The target is a DNA repair protein MmcB-related protein from Alphaproteobacteria: MSAVTEDLPQGRDRAAEISRGVSRFLAERDECSLAEFTLKSGRRVDLIALDRKGIVTVVEIKSSVADYRSDKKWHEYLEYCDRFFFAVAADFPLEMLPETCGVILADGFGASVLREPPEGTLNAARRKALMLRFARTSATRLHKYIDPEWIRG

The starting design is an 87-residue minibinder: MRKKIESVEEIREELAEKIRELVKRKELTDLKKLQLLYFFVRNYLEGVRLNEAQIEKDKKGRRYFDVRVKFRGKIHTFKFYVKEEEQ

Structure prediction before any mutation:
């Protein structure tokens, strides 16, 4: 691997930096989060967070304008959360984002909320299912982190 | 030229001045004004981090900037009411 410094695709590196910054920001607000979380529908969200009261936040990361324009499925996540945000880098043209969604600016070290989304309401059954799936996903990932040699037979 | 901030009142003063400048920029959207406020805090106010900034309306339709910053481990909240007509 020669010259492996800044040759990597910047879009993927930027998305990871935004994810880290948003995750740090959420943790500072006493919200726990999981990256690349799979909903029961099979859809994968970039970040999902849960606060002390069980309020569910979904954050979709857009690393570029092209990334935003190619994604026509984000509205499907709205029924799986109380609060929905786009998270983008500080230089993103914010006017392109839908007015009905929250806006977060982030870098690799933190994030700032520039618009709160309208408050949604998950029904009780879906909230319970999401919280259970969140807990099971967390425990499974922790087990794999602690014992990476474990292989499900 | 980053300014070293030594008090919460200095933060309020700097934010108020910048917001008065941004309000006069009628060609800018609210989100663009907030994005510029973000850059101002990040690049100019040493030791201050923007946590949240929004432009909202109260019940009487008056617009205000609601700004939260982190400084020396604490969150400080400010409201700045907007006068958009200067005649």
């Amino acid at each position: 691997m020669s010259a492996v410094t800044e040759d990597l695709p910047q879009g993927r590196d930027r998305a990871a930096e935004i994810s880290r910054g948003v995750s740090r920001f959420l943790a500072e607000r006493d919200e726990c989060s999981l990256a690349e979380f799979t909903l029961k529908s099979g859809r994968r969200v970039d970040l999902i967070a849960l606060d002390r009261k069980g309020i569910v936040t979904v954050v979709e990361i857009k690393s570029s304008v092209a990334d935003y324009r190619s994604d026509k499925k984000w509205h499907e996540y709205l029924e799986y959360c109380d609060r929905f945000f786009f998270a983008v880098a500080a230089d993103f043209p914010l006017e392109m984002l839908p007015e009905t969604c929250g806006v977060i600016l982030a870098d690799g070290f933190g994030a700032s909320v520039l618009r709160e989304p309208p408050e949604g309401t998950l029904n009780a059954a879906r909230r319970k299912a999401l919280m259970l799936r969140f807990a099971r996903t967390s425990a499974t990932r922790l087990h794999k982190y602690i014992d990476p040699e474990w292989i499900r037979g | 030229m980053r300014k070293k901030i030594e008090s919460v009142e200095e933060i309020r003063e700097e934010l108020a001045e910048k917001i008065r400048e941004l309000v006069k920029r009628k060609e800018l959207t609210d989100l663009k004004k907030l994005q510029l406020l973000y850059f101002f805090v990040r690049n100019y106010l040493e030791g201050v981090r923007l946590n949240e900034a929004q432009i909202e309306k109260d019940k009487k339709g008056r617009r205000y900037f609601d700004v939260r910053v982190k400084f020396r481990g604490k969150i400080h909240t400010f409201k700045f009411y907007v006068k958009e007509e200067e005649q």

The site centers on a target strand running from Ala111 to Arg115, which pairs with the binder's first strand. The binder's second helix lies against the target's Ala90, Leu94, Leu105 and Leu114, while target residues Phe25, Glu28 and Glu116 border the strand pairing. All structures and outcomes here are model predictions, not experimental results. Each mutant is built from and compared with the baseline, the best design so far.

L50T with Q54K is likely to be highly detrimental to binding. In the baseline, binder Leu50 rests against target Ser112 and makes a backbone hydrogen bond to it, while binder Gln54 meets target Glu116. The mutant cannot be placed reliably on the target, and the blame cannot be divided between the swaps.

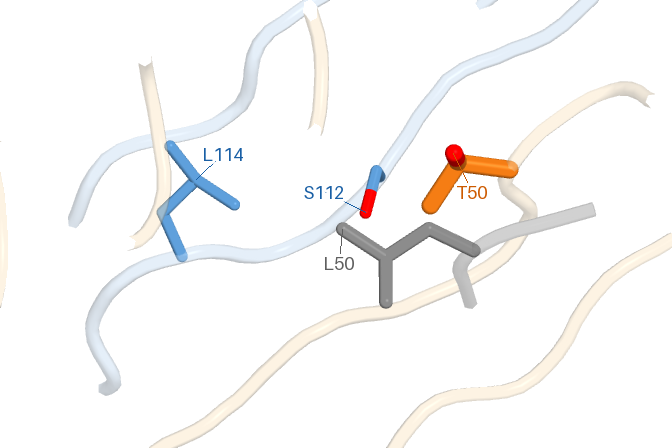
L50T near target Ser112 and Leu114, with the old side chain gray, the new one orange and target residues blue. Throughout, dashed lines are the polar contacts of just the one model drawn; a bond that most other predictions lack is treated as absent in the text.

The E52Q, Q54T mutant is predicted to bind far more strongly than the baseline. Binder Glu52 sits close to target Glu116, and neutral glutamine plausibly relieves that repulsion while staying against target Val113. Binder Thr54, a residue type well suited to strands, trades contact with target Glu116 for Val113 and Leu114. Either swap could drive the gain, and both carry forward.

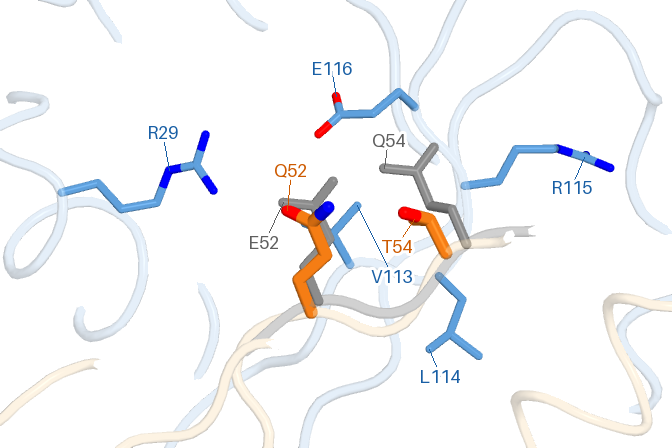
E52Q and Q54T beside target Val113, Leu114, Arg115 and Glu116.

With L34F and L50Y, the modelled association deteriorates sharply. Binder Phe34 still touches target Leu114, and binder Tyr50 keeps its Ser112 contacts while also reaching that leucine, which binder Thr54 now loses. Two new aromatic rings may crowd this spot.

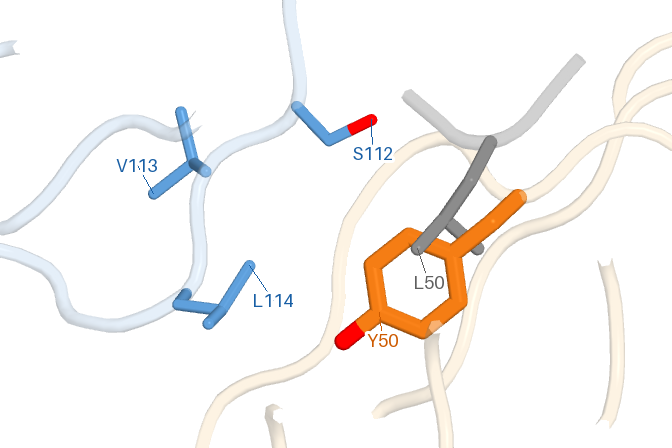
L50Y alongside target Ser112, Val113 and Leu114.

The computed verdict on L31R with A53E is greatly reduced binding, with no dependable bound structure. Binder Leu31 normally nestles among target Leu94, Leu114 and Arg115, and binder Ala53 pairs backbones with target Val113. Adding charges to these largely nonpolar surroundings is probably costly.

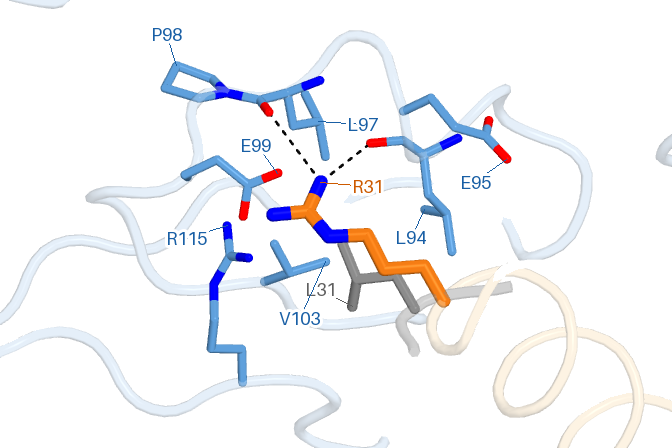
L31R among target Leu94, Glu95, Val103 and Arg115.

L31F plus L34Y is expected to harm binding severely. Binder Phe31 gains target Glu95 and Val103 but leaves Leu114, which binder Tyr34 still touches. Elsewhere, binder Tyr38 adds a hydrogen bond to target Asp107, while binder Gln35 loses its hold on target Phe92 and Leu94. The bulkier pair may shift how the helix sits.

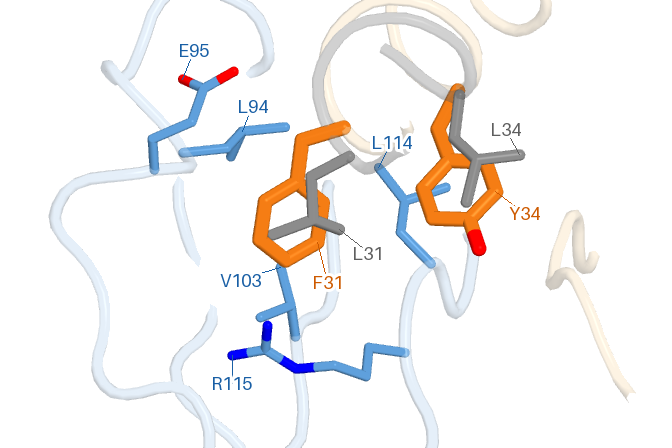
L31F and L34Y facing target Leu94, Val103 and Leu114.

The Q35H, N51R mutant is predicted to bind more strongly. Binder His35 keeps the contact with target Leu94 and the hydrogen bond to the Ala90 backbone, though not the one to Phe92. Binder Arg51 retains its contacts with target Phe25 and Val113 and adds a salt bridge to Glu28, and binder Thr54 now reaches target Arg115. The salt bridge is an attractive explanation, but neither swap is tested alone. Both join the baseline.

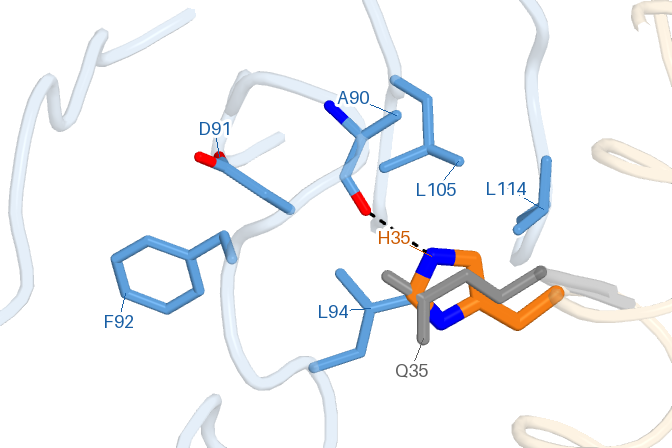
Q35H near target Ala90, Phe92 and Leu94.

With R42P, R51E and Q52N, predicted association falls steeply, and no convincing complex emerges. Binder Arg42 only grazes target Ala90, but proline could disrupt its helix. R51E puts a negative charge where arginine paired with target Glu28, and Q52N shortens a side chain lying on target Val113. Any of these could contribute.

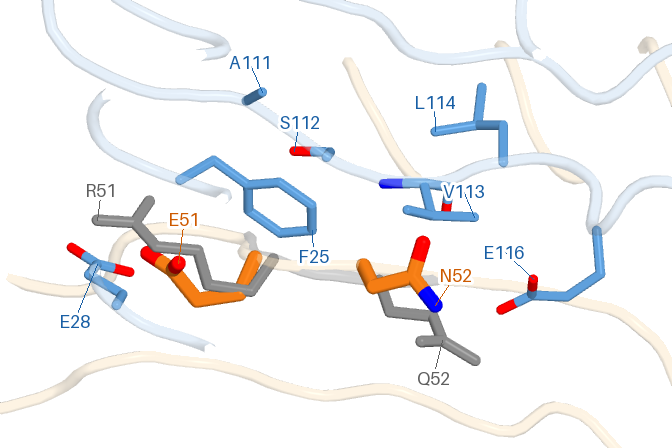
R51E and Q52N, laid onto the baseline's pose, near target Phe25, Glu28 and Val113.

The computed verdict on L34A with I75V is essentially unchanged binding. Binder Ala34 still reaches target Leu114, and binder Leu31 picks up target Val103, Leu114 and Arg115. I75V gives up only a glancing contact with target Glu28. Position 34 apparently needs little bulk, but the baseline stays as it is.

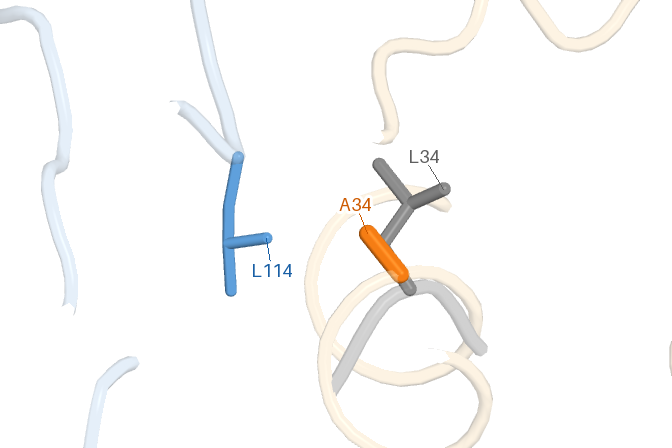
L34A next to target Leu114.

F39I, R51H and Y81F together are likely detrimental to binding. Binder Ile39 loses phenylalanine's contact with target Ala90. Binder His51 keeps target Phe25 and Val113 and gains Arg29, but gives up the Glu28 salt bridge, while binder Thr54 slips off target Val113. These losses seem more relevant than Y81F, which has no lasting target contact before or after.

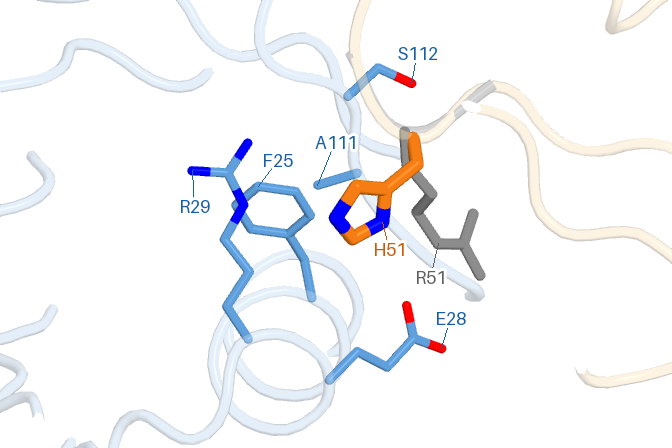
R51H beside target Phe25, Glu28 and Arg29.

The L31F, Y38R, T54Y mutant is predicted to bind far less strongly, and its position on the target is uncertain. Binder Tyr38 normally covers target Ala90, Leu105 and Ser112, a mostly nonpolar patch that probably suits arginine poorly. The other swaps add bulk where binder Leu31 meets target Leu94 and where binder Thr54 lies along the target strand.

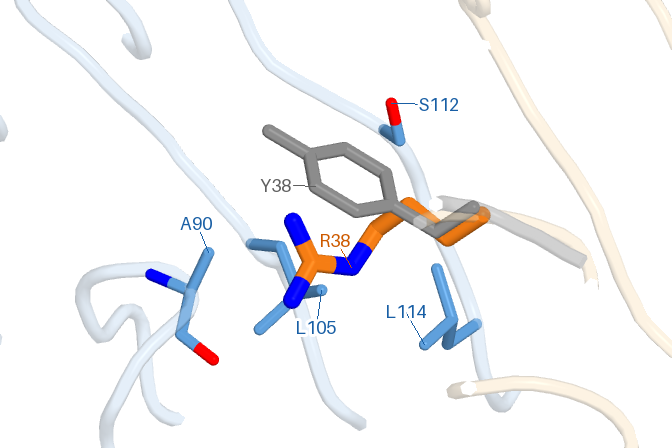
Y38R, laid onto the baseline's pose, with target Ala90, Leu105, Ser112 and Leu114.

With R49V and L50K, the modelled association deteriorates badly, leaving no trustworthy complex. In this baseline, binder Arg49 forms a salt bridge with target Asp107, which valine cannot make. L50K meanwhile puts a charge in place of the leucine against target Ser112. Either could be responsible.

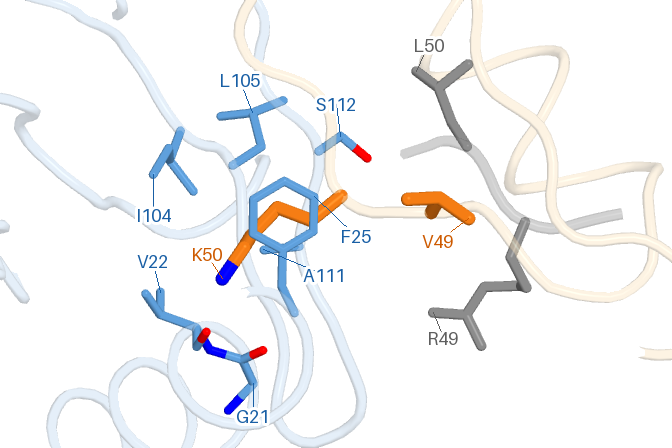
R49V and L50K, laid onto the baseline's pose, near target Phe25, Leu105 and Ser112.

The computed verdict on L34S, N43D and E85M is improved binding. Binder Ser34 stays against target Leu114, while binder positions 43 and 85 make no persistent target contact before or after. Binder Leu31 gains target Val103, Leu114 and Arg115, but it does so in the neutral L34A mutant too, so the contacts do not fully explain the gain. All three swaps carry forward.

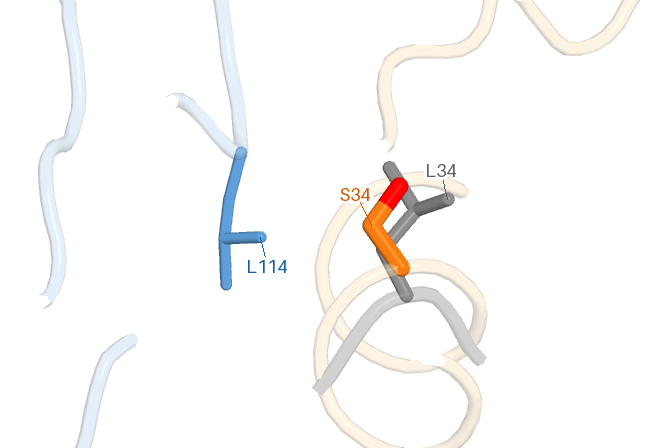
L34S next to target Leu114.

The combination of S34L, L50M and T54K is likely very damaging to binding, and it yields no reliable placement. S34L restores a leucine that earlier baselines tolerate, so suspicion falls more on the other swaps. L50M alters the side chain against target Ser112, and T54K puts a long, positive one near target Arg115.

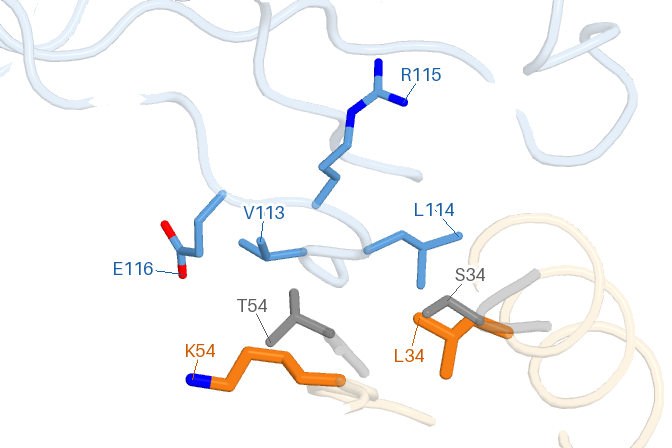
T54K and S34L with target Val113, Leu114, Arg115 and Glu116.

The L31I, S34A, E56D mutant is predicted to bind about as strongly as the baseline. Binder Ile31 keeps target Leu94, Val103 and Leu114, exchanging Arg115 for Glu95, and binder Ala34 still meets target Leu114. Binder Glu56 lies close to the like-charged target Glu116, which the shorter aspartate only brushes. These modest swaps are not kept.

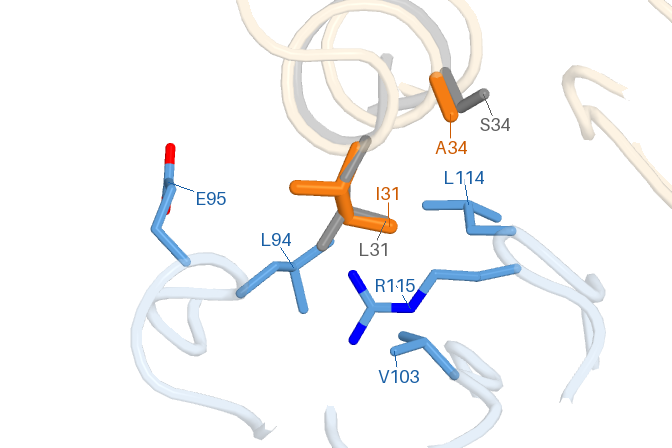
L31I and S34A facing target Leu94, Val103 and Leu114.

With Y38Q and R51G, predicted association weakens greatly, and the binder finds no well-defined place on the target. Y38Q removes the ring covering target Ala90 and Leu105. R51G removes the side chain that engages target Phe25 and Glu28, and glycine may also loosen the binder's strand.

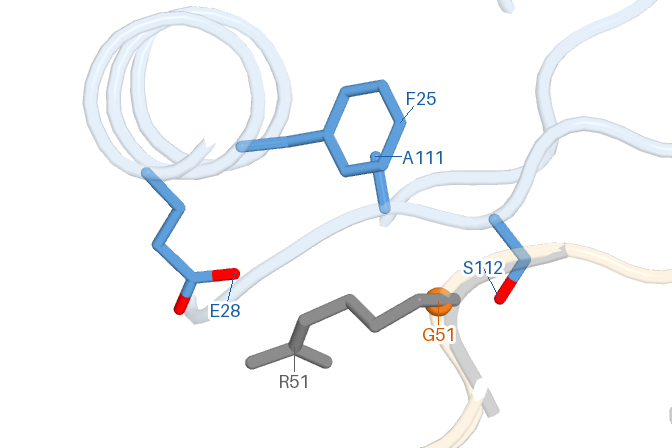
R51G, laid onto the baseline's pose, near target Phe25 and Glu28.

The computed verdict on L50P with R51V is reduced binding. The hydrogen bonds to target Ser112 and Val113 survive, as does the contact with Phe25, and binder Tyr38 gains target Leu114. However, binder Pro50 no longer sits snugly against Ser112, and binder Val51 cannot pair with target Glu28. This suggests that side chains matter even when the backbone bonds hold.

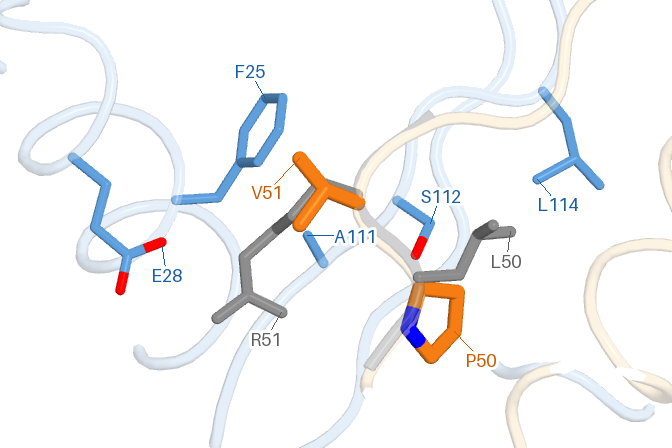
L50P and R51V with target Phe25, Glu28, Ser112 and Leu114.

The best design overall carries L34S, Q35H, N43D, N51R, E52Q, Q54T and E85M, and is predicted to bind far better than the start: MRKKIESVEEIREELAEKIRELVKRKELTDLKKSHLLYFFVRDYLEGVRLRQATIEKDKKGRRYFDVRVKFRGKIHTFKFYVKEMEQ

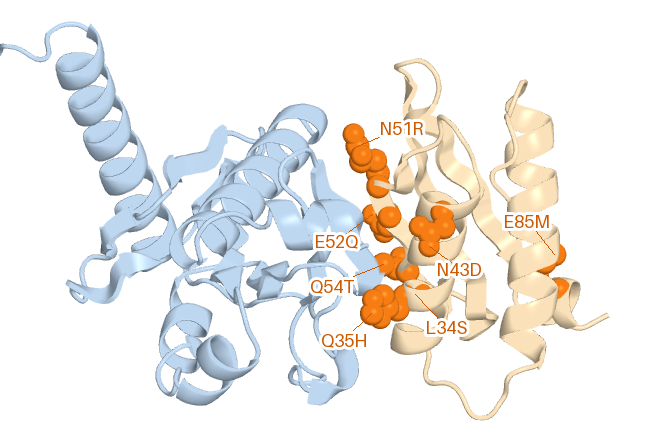
The whole final complex, with the target pale blue, the binder pale orange and side chains that differ from the start as orange spheres.

Against this target, the predictions favor a binder strand whose positions 51 and 53 pair backbones with target Val113. Along that strand they favor leucine at 50, arginine at 51 to reach target Phe25 and Glu28, neutral glutamine at 52 beside target Glu116, and compact threonine at 54. On the binder's helix, they favor leucine or isoleucine at 31, something small at 34, histidine at 35 bonding to the backbone of target Ala90, and aromatic rings at 38 and 39 over that same alanine.

Because the swaps come in groups, these preferences are inferences. The mutants with weaker predicted binding argue against aromatic bulk at binder positions 31 and 34, charge at 31 or 53, lysine or tyrosine at 54, and replacing the binder's Tyr38, Leu50 or Arg51.